Q: A tyrosine sits at the heart of this site on an HCP-like protein from Glomeraceae, touched by three side chains of a 70-residue minibinder.

The target sequence is: MTLAEAAKQHMMVDRYGKPSGDTKTAFKCFEAYADADTTVRNKVVAKYYKAYYLSKGLDNYSYNKDRDRIVAELYKEVADDEANEFPEAKLRYGYCLYDGIGVEKNLSEALKYFEQAADNGIKVAMYNAGKLYYNGDDGVWRDKEKAIKYMKLAIYNGYEPAIKFCEDNYIPL

The starting binder is: MLSDDELIEQFRALAKYFGRDADEYFDSPEFESLLAEFRRLLNEFDSADDDDSFLAMLKVDSFKQRNFLN

Folding the sequences together gives this model.
């Protein structure tokens, strides 16, 4: 299967938006490109789609006891790569750290990745960073100035839960 | 080459897949521009030759992430 054929299979969805292509063969193609002597960009993209396929169960599910760890490792590798074109990897690794899924829970590191995702336009990450700075949770010092900055950024970008959060906490807009 | 109805149905399915309420988008003043961009990106992917298919796929996924991530 060529990379172009894998892209076509990846894009196939049913009427419910659920992937309906040959996702197992596309996964093997993306995995092979991740391991091959290809450009740095292609390796990063293939790792992202490998993590995506594993996280959504679009692989074969057999023998994947370490699924959460592998997904967290792949998202971290993509999130940290300067050739990364997928800010979702930063958000997803942030969630892994926030919830302790596949990696040890670490809210200060989760915040760092949420900030990186927010800087790349991810609206929910703006809100998540704002909440962490506002509340000051384990390993995160409260910083109301940064909390207000991120909440305003989320609101400016149309993320409505940030509006309710500011109203409920008497944060001026 | 999707009809307007088919495109809207795919947009609704996309919102549902991401756990978003599609009516939030339908009621938005930006809906028509979002729908037009979705059609354009899908048409670009459908018309792409093998050399451009992967890049066209990335553009569609970027649109999904920017507008539907929850």
């Amino acid at each position: 299967m060529t990379l172009a054929e894998a892209a076509k299979q990846h894009m196939m969805v049913d009427r419910y938006g659920k992937p309906s292509g040959d996702t197992k063969t596309a996964f093997k193609c993306f995995e092979a490109y991740a391991d091959a002597d290809t450009t740095v960009r292609n390796k990063v993209v293939a790792k992202y789609y490998k993590a995506y396929y594993l996280s959504k169960g679009l692989d074969n599910y057999s023998y994947n006891k370490d699924r959460d760890r592998i997904v967290a490792e792949l998202y971290k590798e993509v999130a940290d790569d300067e050739a990364n074109e997928f800010p979702e990897a930063k958000l997803r690794y942030g969630y892994c750290l926030y919830d302790g899924i596949g990696v040890e829970k670490n809210l200060s590191e989760a915040l760092k990745y949420f900030e990186q995702a927010a800087d790349n336009g991810i609206k929910v990450a703006m809100y998540n960073a704002g909440k962490l700075y506002y509340n000051g949770d384990d390993g995160v010092w409260r910083d109301k100035e940064k909390a207000i900055k991120y909440m305003k950024l989320a609101i400016y970008n149309g993320y409505e839960p940030a509006i309710k959060f500011c109203e409920d906490n008497y944060i001026p807009l | 080459m999707l009809s307007d109805d088919e495109l809207i149905e795919q947009f609704r399915a996309l919102a549902k897949y991401f756990g978003r309420d599609a009516d939030e988008y339908f009621d938005s003043p930006e809906f028509e521009s979002l729908l037009a961009e979705f059609r354009r990106l899908l048409n670009e992917f459908d018309s792409a030759d093998d050399d451009d298919s992967f890049l066209a796929m990335l553009k569609v996924d970027s649109f999904k992430q920017r507008n539907f991530l929850n």

How do they meet?

A: That tyrosine is target Y49, met by M57, L58 and D61 on the binder's fourth helix. All structures and binding effects here are computed, not measured, and may be mistaken. Each variant is compared with the working design, the best so far, and only improvements carry forward.

Q: On that helix, S53 touches target A4, and M57 lies against target A7, H10, M11 and Y49. Does S53V/M57L enhance affinity?

A: No, predicted affinity is greatly diminished, and no reliable complex emerges. Branched side chains may fit poorly where small serine and flexible methionine sit.

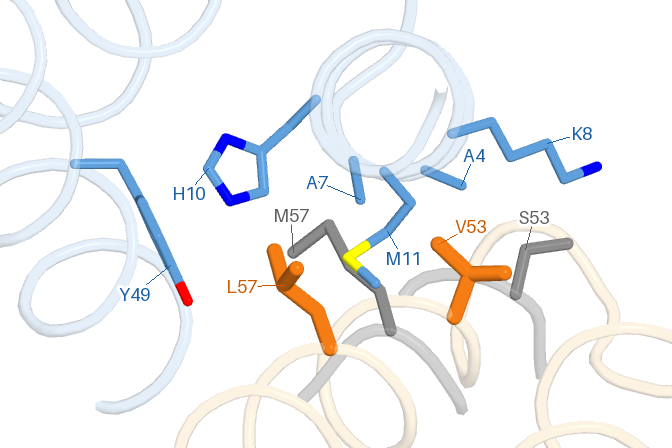
S53V/M57L near target A4, H10, M11 and Y49, with old side chains gray, new ones orange and target residues blue. Here and below, any dashes link polar atoms that lie close in one sampled model; the discussion ignores those that don't recur across predictions.

Q: Further along, V60 touches target M11, while Q65 hydrogen-bonds to target Y48 and touches E88. Is the binder improved by V60W/Q65Y?

A: It appears not; modelled binding worsens sharply, leaving the binder's placement uncertain. The bulky rings may crowd the interface.

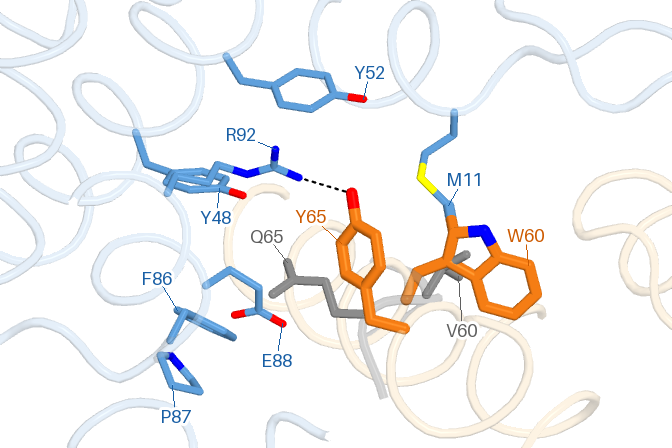
V60W/Q65Y near target M11, Y48 and E88.

Q: A13, on helix 1, touches target Y16, and D61 hydrogen-bonds to target H10 and Y49. Is A13Y/D61M tolerated?

A: No, a large affinity loss is predicted, with no dependable structure. Methionine cannot replace aspartate's hydrogen bonds, though the added tyrosine could also hurt.

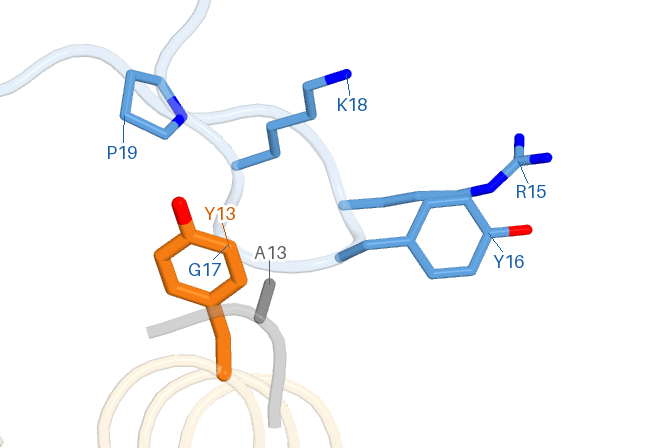
A13Y near target R15 and Y16.

Q: D50, early in helix 4, rests on target A4, and V60 on target M11. How does D50Y/V60F alter recognition?

A: Predicted recognition becomes far worse, and the contacts are unresolved. Either position may lack room for a ring.

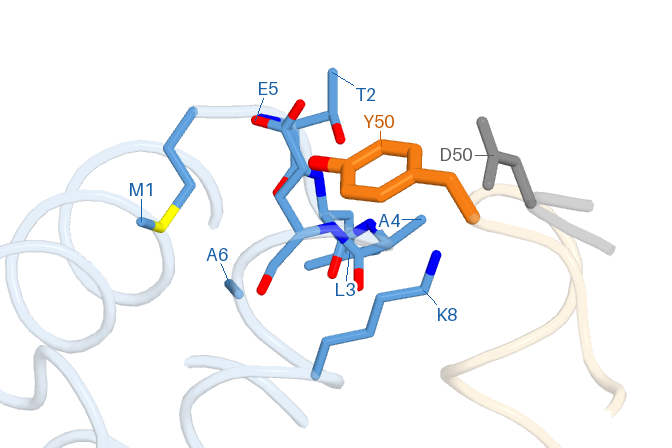
D50Y, overlaid on the earlier design's pose, near target T2, L3 and A4.

Q: L58 contacts target V45, Y49 and F86, with V60 still on target M11. Does L58V/V60L raise affinity?

A: No, computed affinity falls, without a convincing bound arrangement. Valine may underfill the hydrophobic patch, or leucine may crowd target M11.

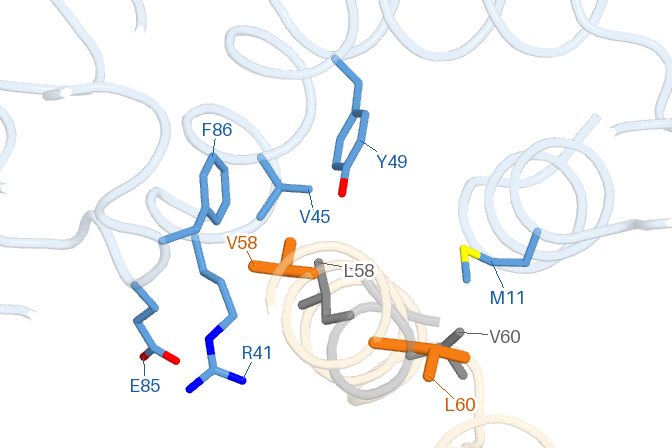
L58V/V60L near target M11, V45, Y49 and F86.

Q: F54 nestles among target L3, F30 and V45, and D50 meets target A4. Does D50L/F54Y improve the binder?

A: Apparently not; predicted binding is much weaker, with no trustworthy placement. Tyrosine's hydroxyl may suit this greasy pocket poorly, though losing the aspartate could contribute.

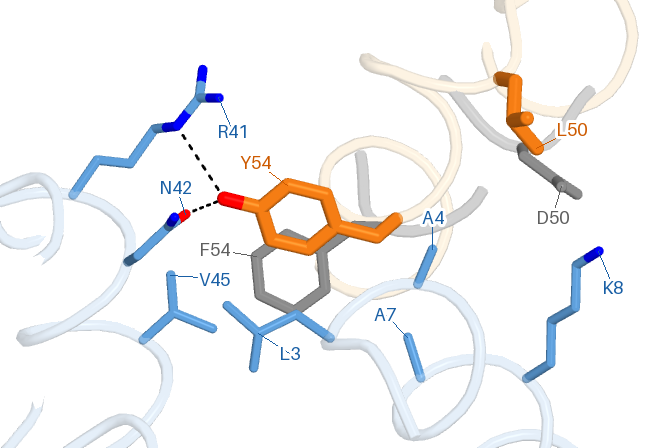
D50L/F54Y near target L3, A4 and V45.

Q: F45, on helix 3, covers target A7, K8 and M11, while D61 bonds to target H10 and Y49. Does affinity survive F45M/D61N?

A: No, it is expected to drop steeply, and the geometry is uncertain. Losing either the flat ring or the charged hydrogen-bond acceptor could explain that.

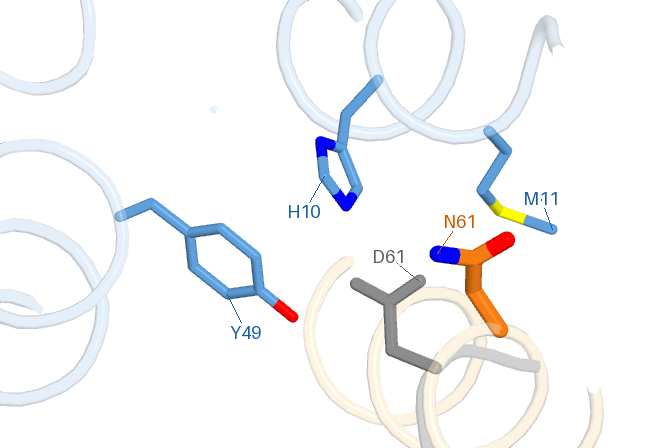
D61N near target H10, M11 and Y49.

Q: Y17, on helix 1, lies along the target loop G17, K18 and P19, and M57 against target A7, H10, M11 and Y49. What does Y17R/M57V do to recognition?

A: Modelled recognition worsens greatly, with no clear docking. Valine may lack methionine's reach, and arginine may be repelled by target K18.

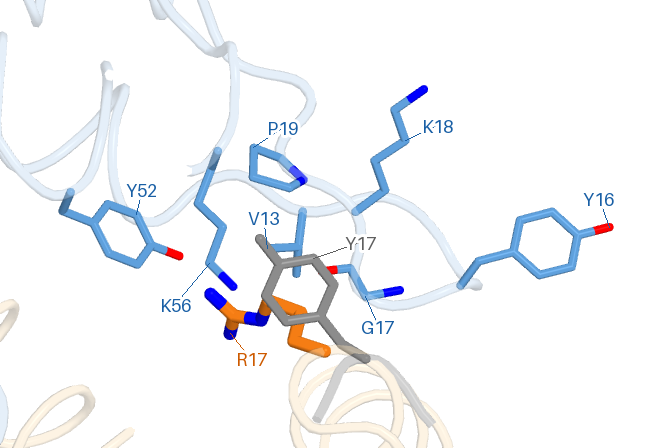
Y17R, overlaid on the earlier design's pose, near target G17, K18 and P19.

Q: Q65 bonds to target Y48, and both it and L69, in the binder's tail, touch target E88. Does Q65E/L69M enhance affinity?

A: Yes, predicted affinity is enhanced, and this becomes the working design. E65 forms a salt bridge with target R92, perhaps outweighing repulsion from target E88, while M69 only grazes target Y159. Binder D50 also gains hydrogen bonds to target T2 and the L3 backbone, so the cause is not isolated.

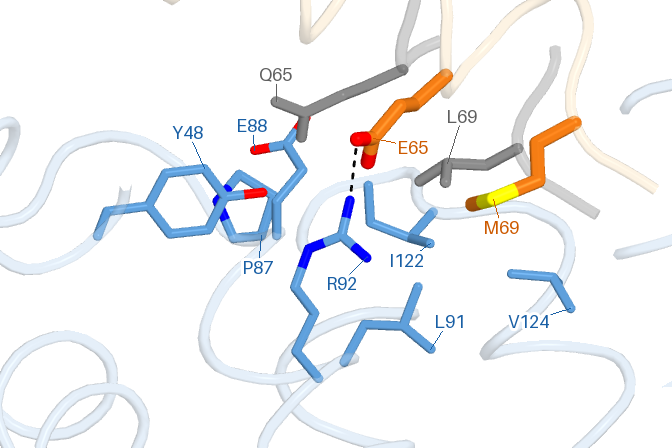
Q65E/L69M near target Y48, E88 and R92.

Q: Y17 still lines the target loop, and F54 now contacts target L3, F30, Y33, V45 and A46. Is the binder improved by Y17S/F54L?

A: It appears not; computed binding is about the same. S17 keeps only target G17, and L54 loses only target Y33. Neither ring seems essential, probably because the loop contact is peripheral and leucine keeps the pocket nonpolar.

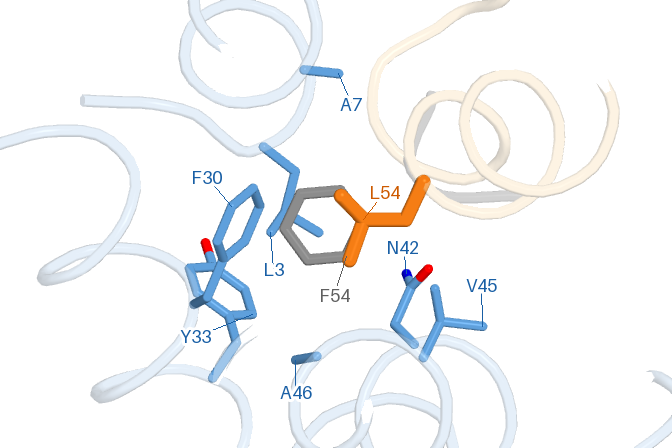
F54L near target L3, F30, Y33 and V45.

Q: L58 touches target V45, Y48, Y49 and F86, and E65 pairs with target R92. Is L58Y/E65F tolerated?

A: Yes, with predicted affinity essentially unchanged, so it is not adopted. Y58 keeps those contacts and hydrogen-bonds to target E88 and the F86 backbone. F65 leans on target E88, L91 and I122. These gains may merely offset the lost salt bridge.

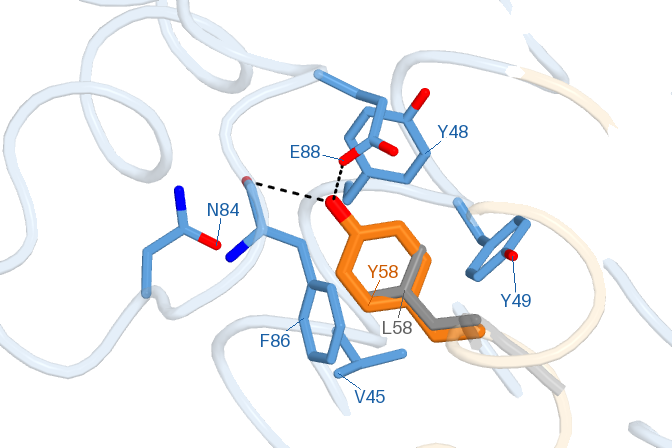
L58Y near target Y48, Y49, F86 and E88.

Q: With Y17 on target G17, K18 and P19, and E65 near target E88 and R92, how does Y17S/E65V alter recognition?

A: Predicted recognition improves, and both changes are kept. S17 touches just target G17, and V65 rests on target E88. Binder D61 and M69 gain packing against target Y49 and L91 respectively, although binder R66 loses its salt bridge to E88. Removing a negative charge beside that glutamate plausibly helps, but serine may contribute.

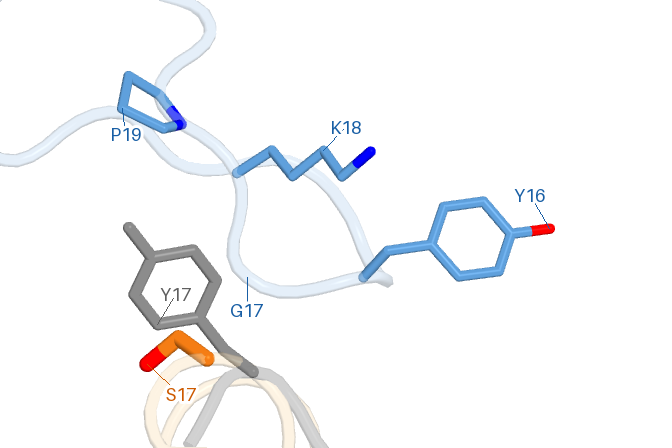
Y17S near target G17, K18 and P19.

Q: F54 fills the pocket of target L3, F30, Y33, N42, V45 and A46, while terminal N70 skims target V124 and Y159. Does F54I/N70Y enhance affinity?

A: No, modelled affinity is comparable. I54 retains only target L3 and V45, binder D50 loses its hydrogen bonds to target T2 and L3, and Y70 settles against target Y159 and P161. New packing at the tail may compensate for an emptier pocket.

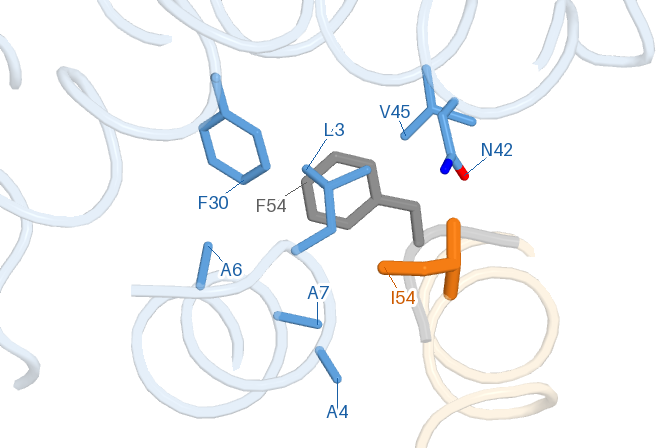
F54I near target L3, F30 and V45.

Q: On helix 4, D51 makes a backbone hydrogen bond to target N42, and L55 touches target R41 and F86. Does D51Y/L55Y improve things?

A: It appears not; predicted binding deteriorates badly, with no credible complex. One or both tyrosines may be too bulky for the helix to seat.

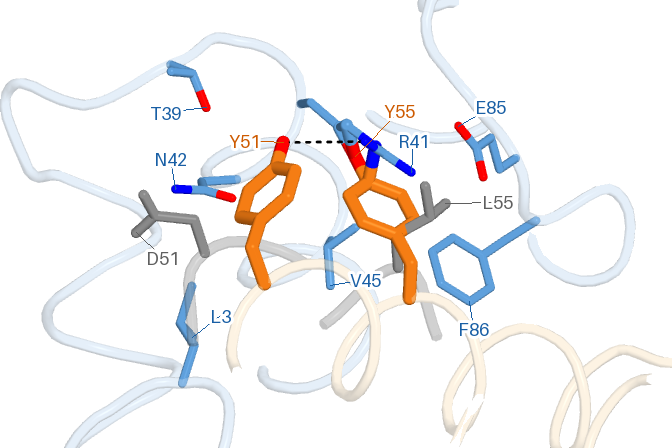
D51Y/L55Y near target R41, N42 and F86.

Q: F54 occupies its pocket around target F30, and R66, late in helix 4, brushes target G121, I122 and K123. Is F54Y/R66Y tolerated?

A: No, computed affinity falls heavily. Y54 hydrogen-bonds to the target A46 backbone but loses F30 and Y33, and Y66 scarcely reaches target K123. Binder D50 again loses hydrogen bonds. Since variants with leucine or isoleucine at 54 hold up, burying a hydroxyl looks costly, though F54Y never appears alone.

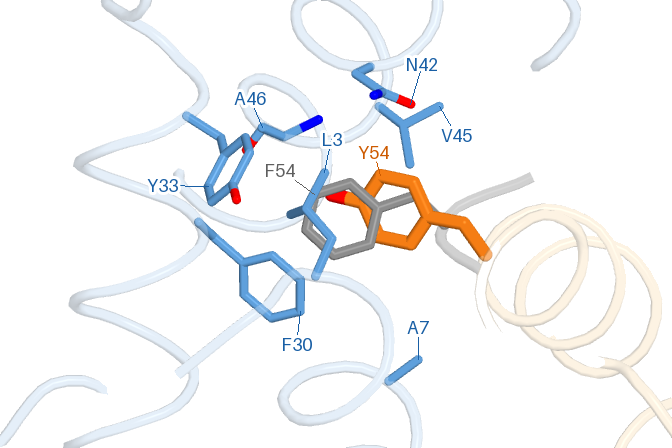
F54Y near target F30, Y33 and A46.

Q: L55 contacts target R41 and F86, and L58 target V45, Y48, Y49 and F86. How does L55I/L58F affect recognition?

A: Recognition is predicted to improve, and both changes join the working design. Both residues keep those partners, F58 adds target E88, and binder F45 regains target K8. A phenyl ring may fill this aromatic patch better without tyrosine's cost of burying a hydroxyl, but isoleucine's share cannot be separated.

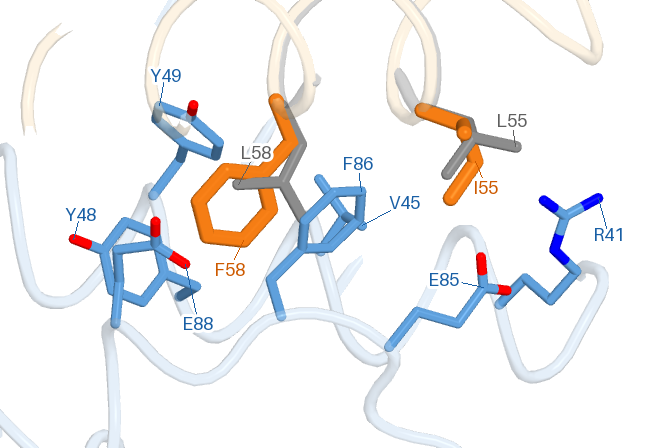
L55I/L58F near target R41, Y48, Y49 and F86.

Q: S62, on helix 4, hydrogen-bonds to target E88, and N70 lightly meets target V124, Y159 and P161. Does S62K/N70F enhance affinity?

A: No, expected affinity is far lower. K62 loses that bond and only grazes target E85 and P87, while F70 touches target P161. Binder I55 and K59 lose target F86, and binder F58 loses target E88, suggesting that long lysine disturbs the packing despite its complementary charge.

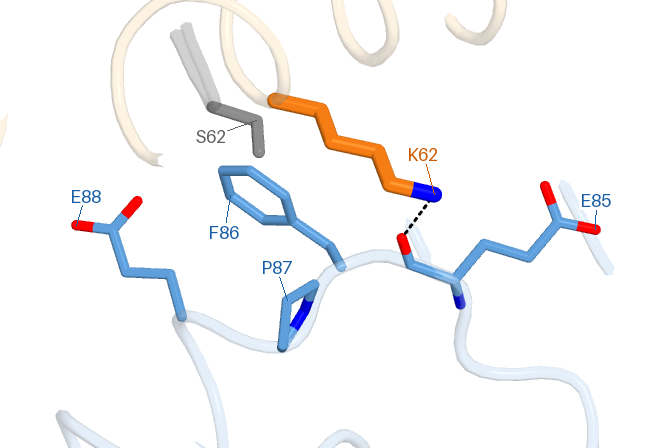
S62K near target E85, P87 and E88.

Q: K16, on helix 1, rests against target Y16, and D51 has its backbone bond to target N42. Is the binder improved by K16R/D51L?

A: Apparently not; modelled binding is far worse, with no reliable contacts to explain it. Aspartate may stabilise the start of helix 4, which would also fit the variant carrying D51Y.

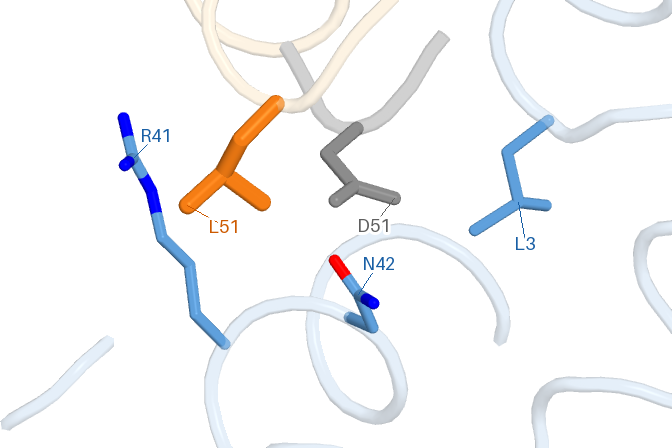
D51L near target L3, R41 and N42.

Q: Which design comes out best?

A: The one carrying Y17S/L55I/L58F/Q65V/L69M, predicted to bind far better than the start, with a confidently modelled interface.

Its sequence is: MLSDDELIEQFRALAKSFGRDADEYFDSPEFESLLAEFRRLLNEFDSADDDDSFIAMFKVDSFKVRNFMN

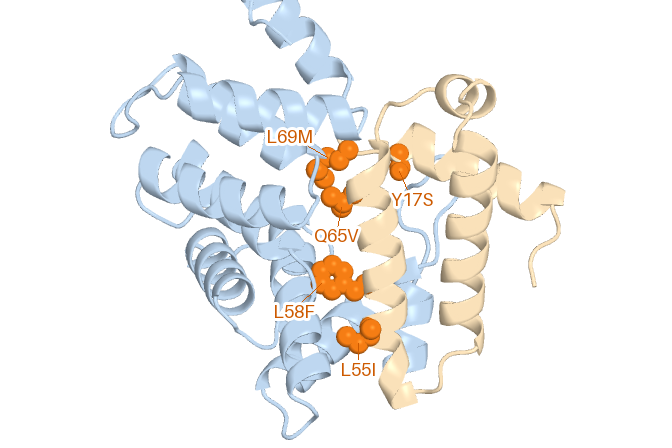
The whole final complex, with the target pale blue, the binder pale orange and side chains that differ from the start as orange spheres.

Q: What does this target want from a binder?

A: The predictions favor a hydrophobic face on helix 4: a nonpolar residue at 54 for the pocket of target L3, F30 and V45, methionine at 57 reaching target H10 and Y49, and isoleucine at 55 with phenylalanine at 58 around target F86. Binder F45 and compact V60 cover target M11.

Around that face, they favor short polar side chains: D61 for target H10 and Y49, S62 for target E88, and aspartates at 50 and 51. Small, uncharged valine suits position 65 beside target E88, and serine suffices at 17.

They disfavor variants with tyrosine at 54, branching at 57, extra bulk at 60, lysine at 62, or replacement of those three aspartates. Because the changes come in pairs, each single-position preference remains an inference.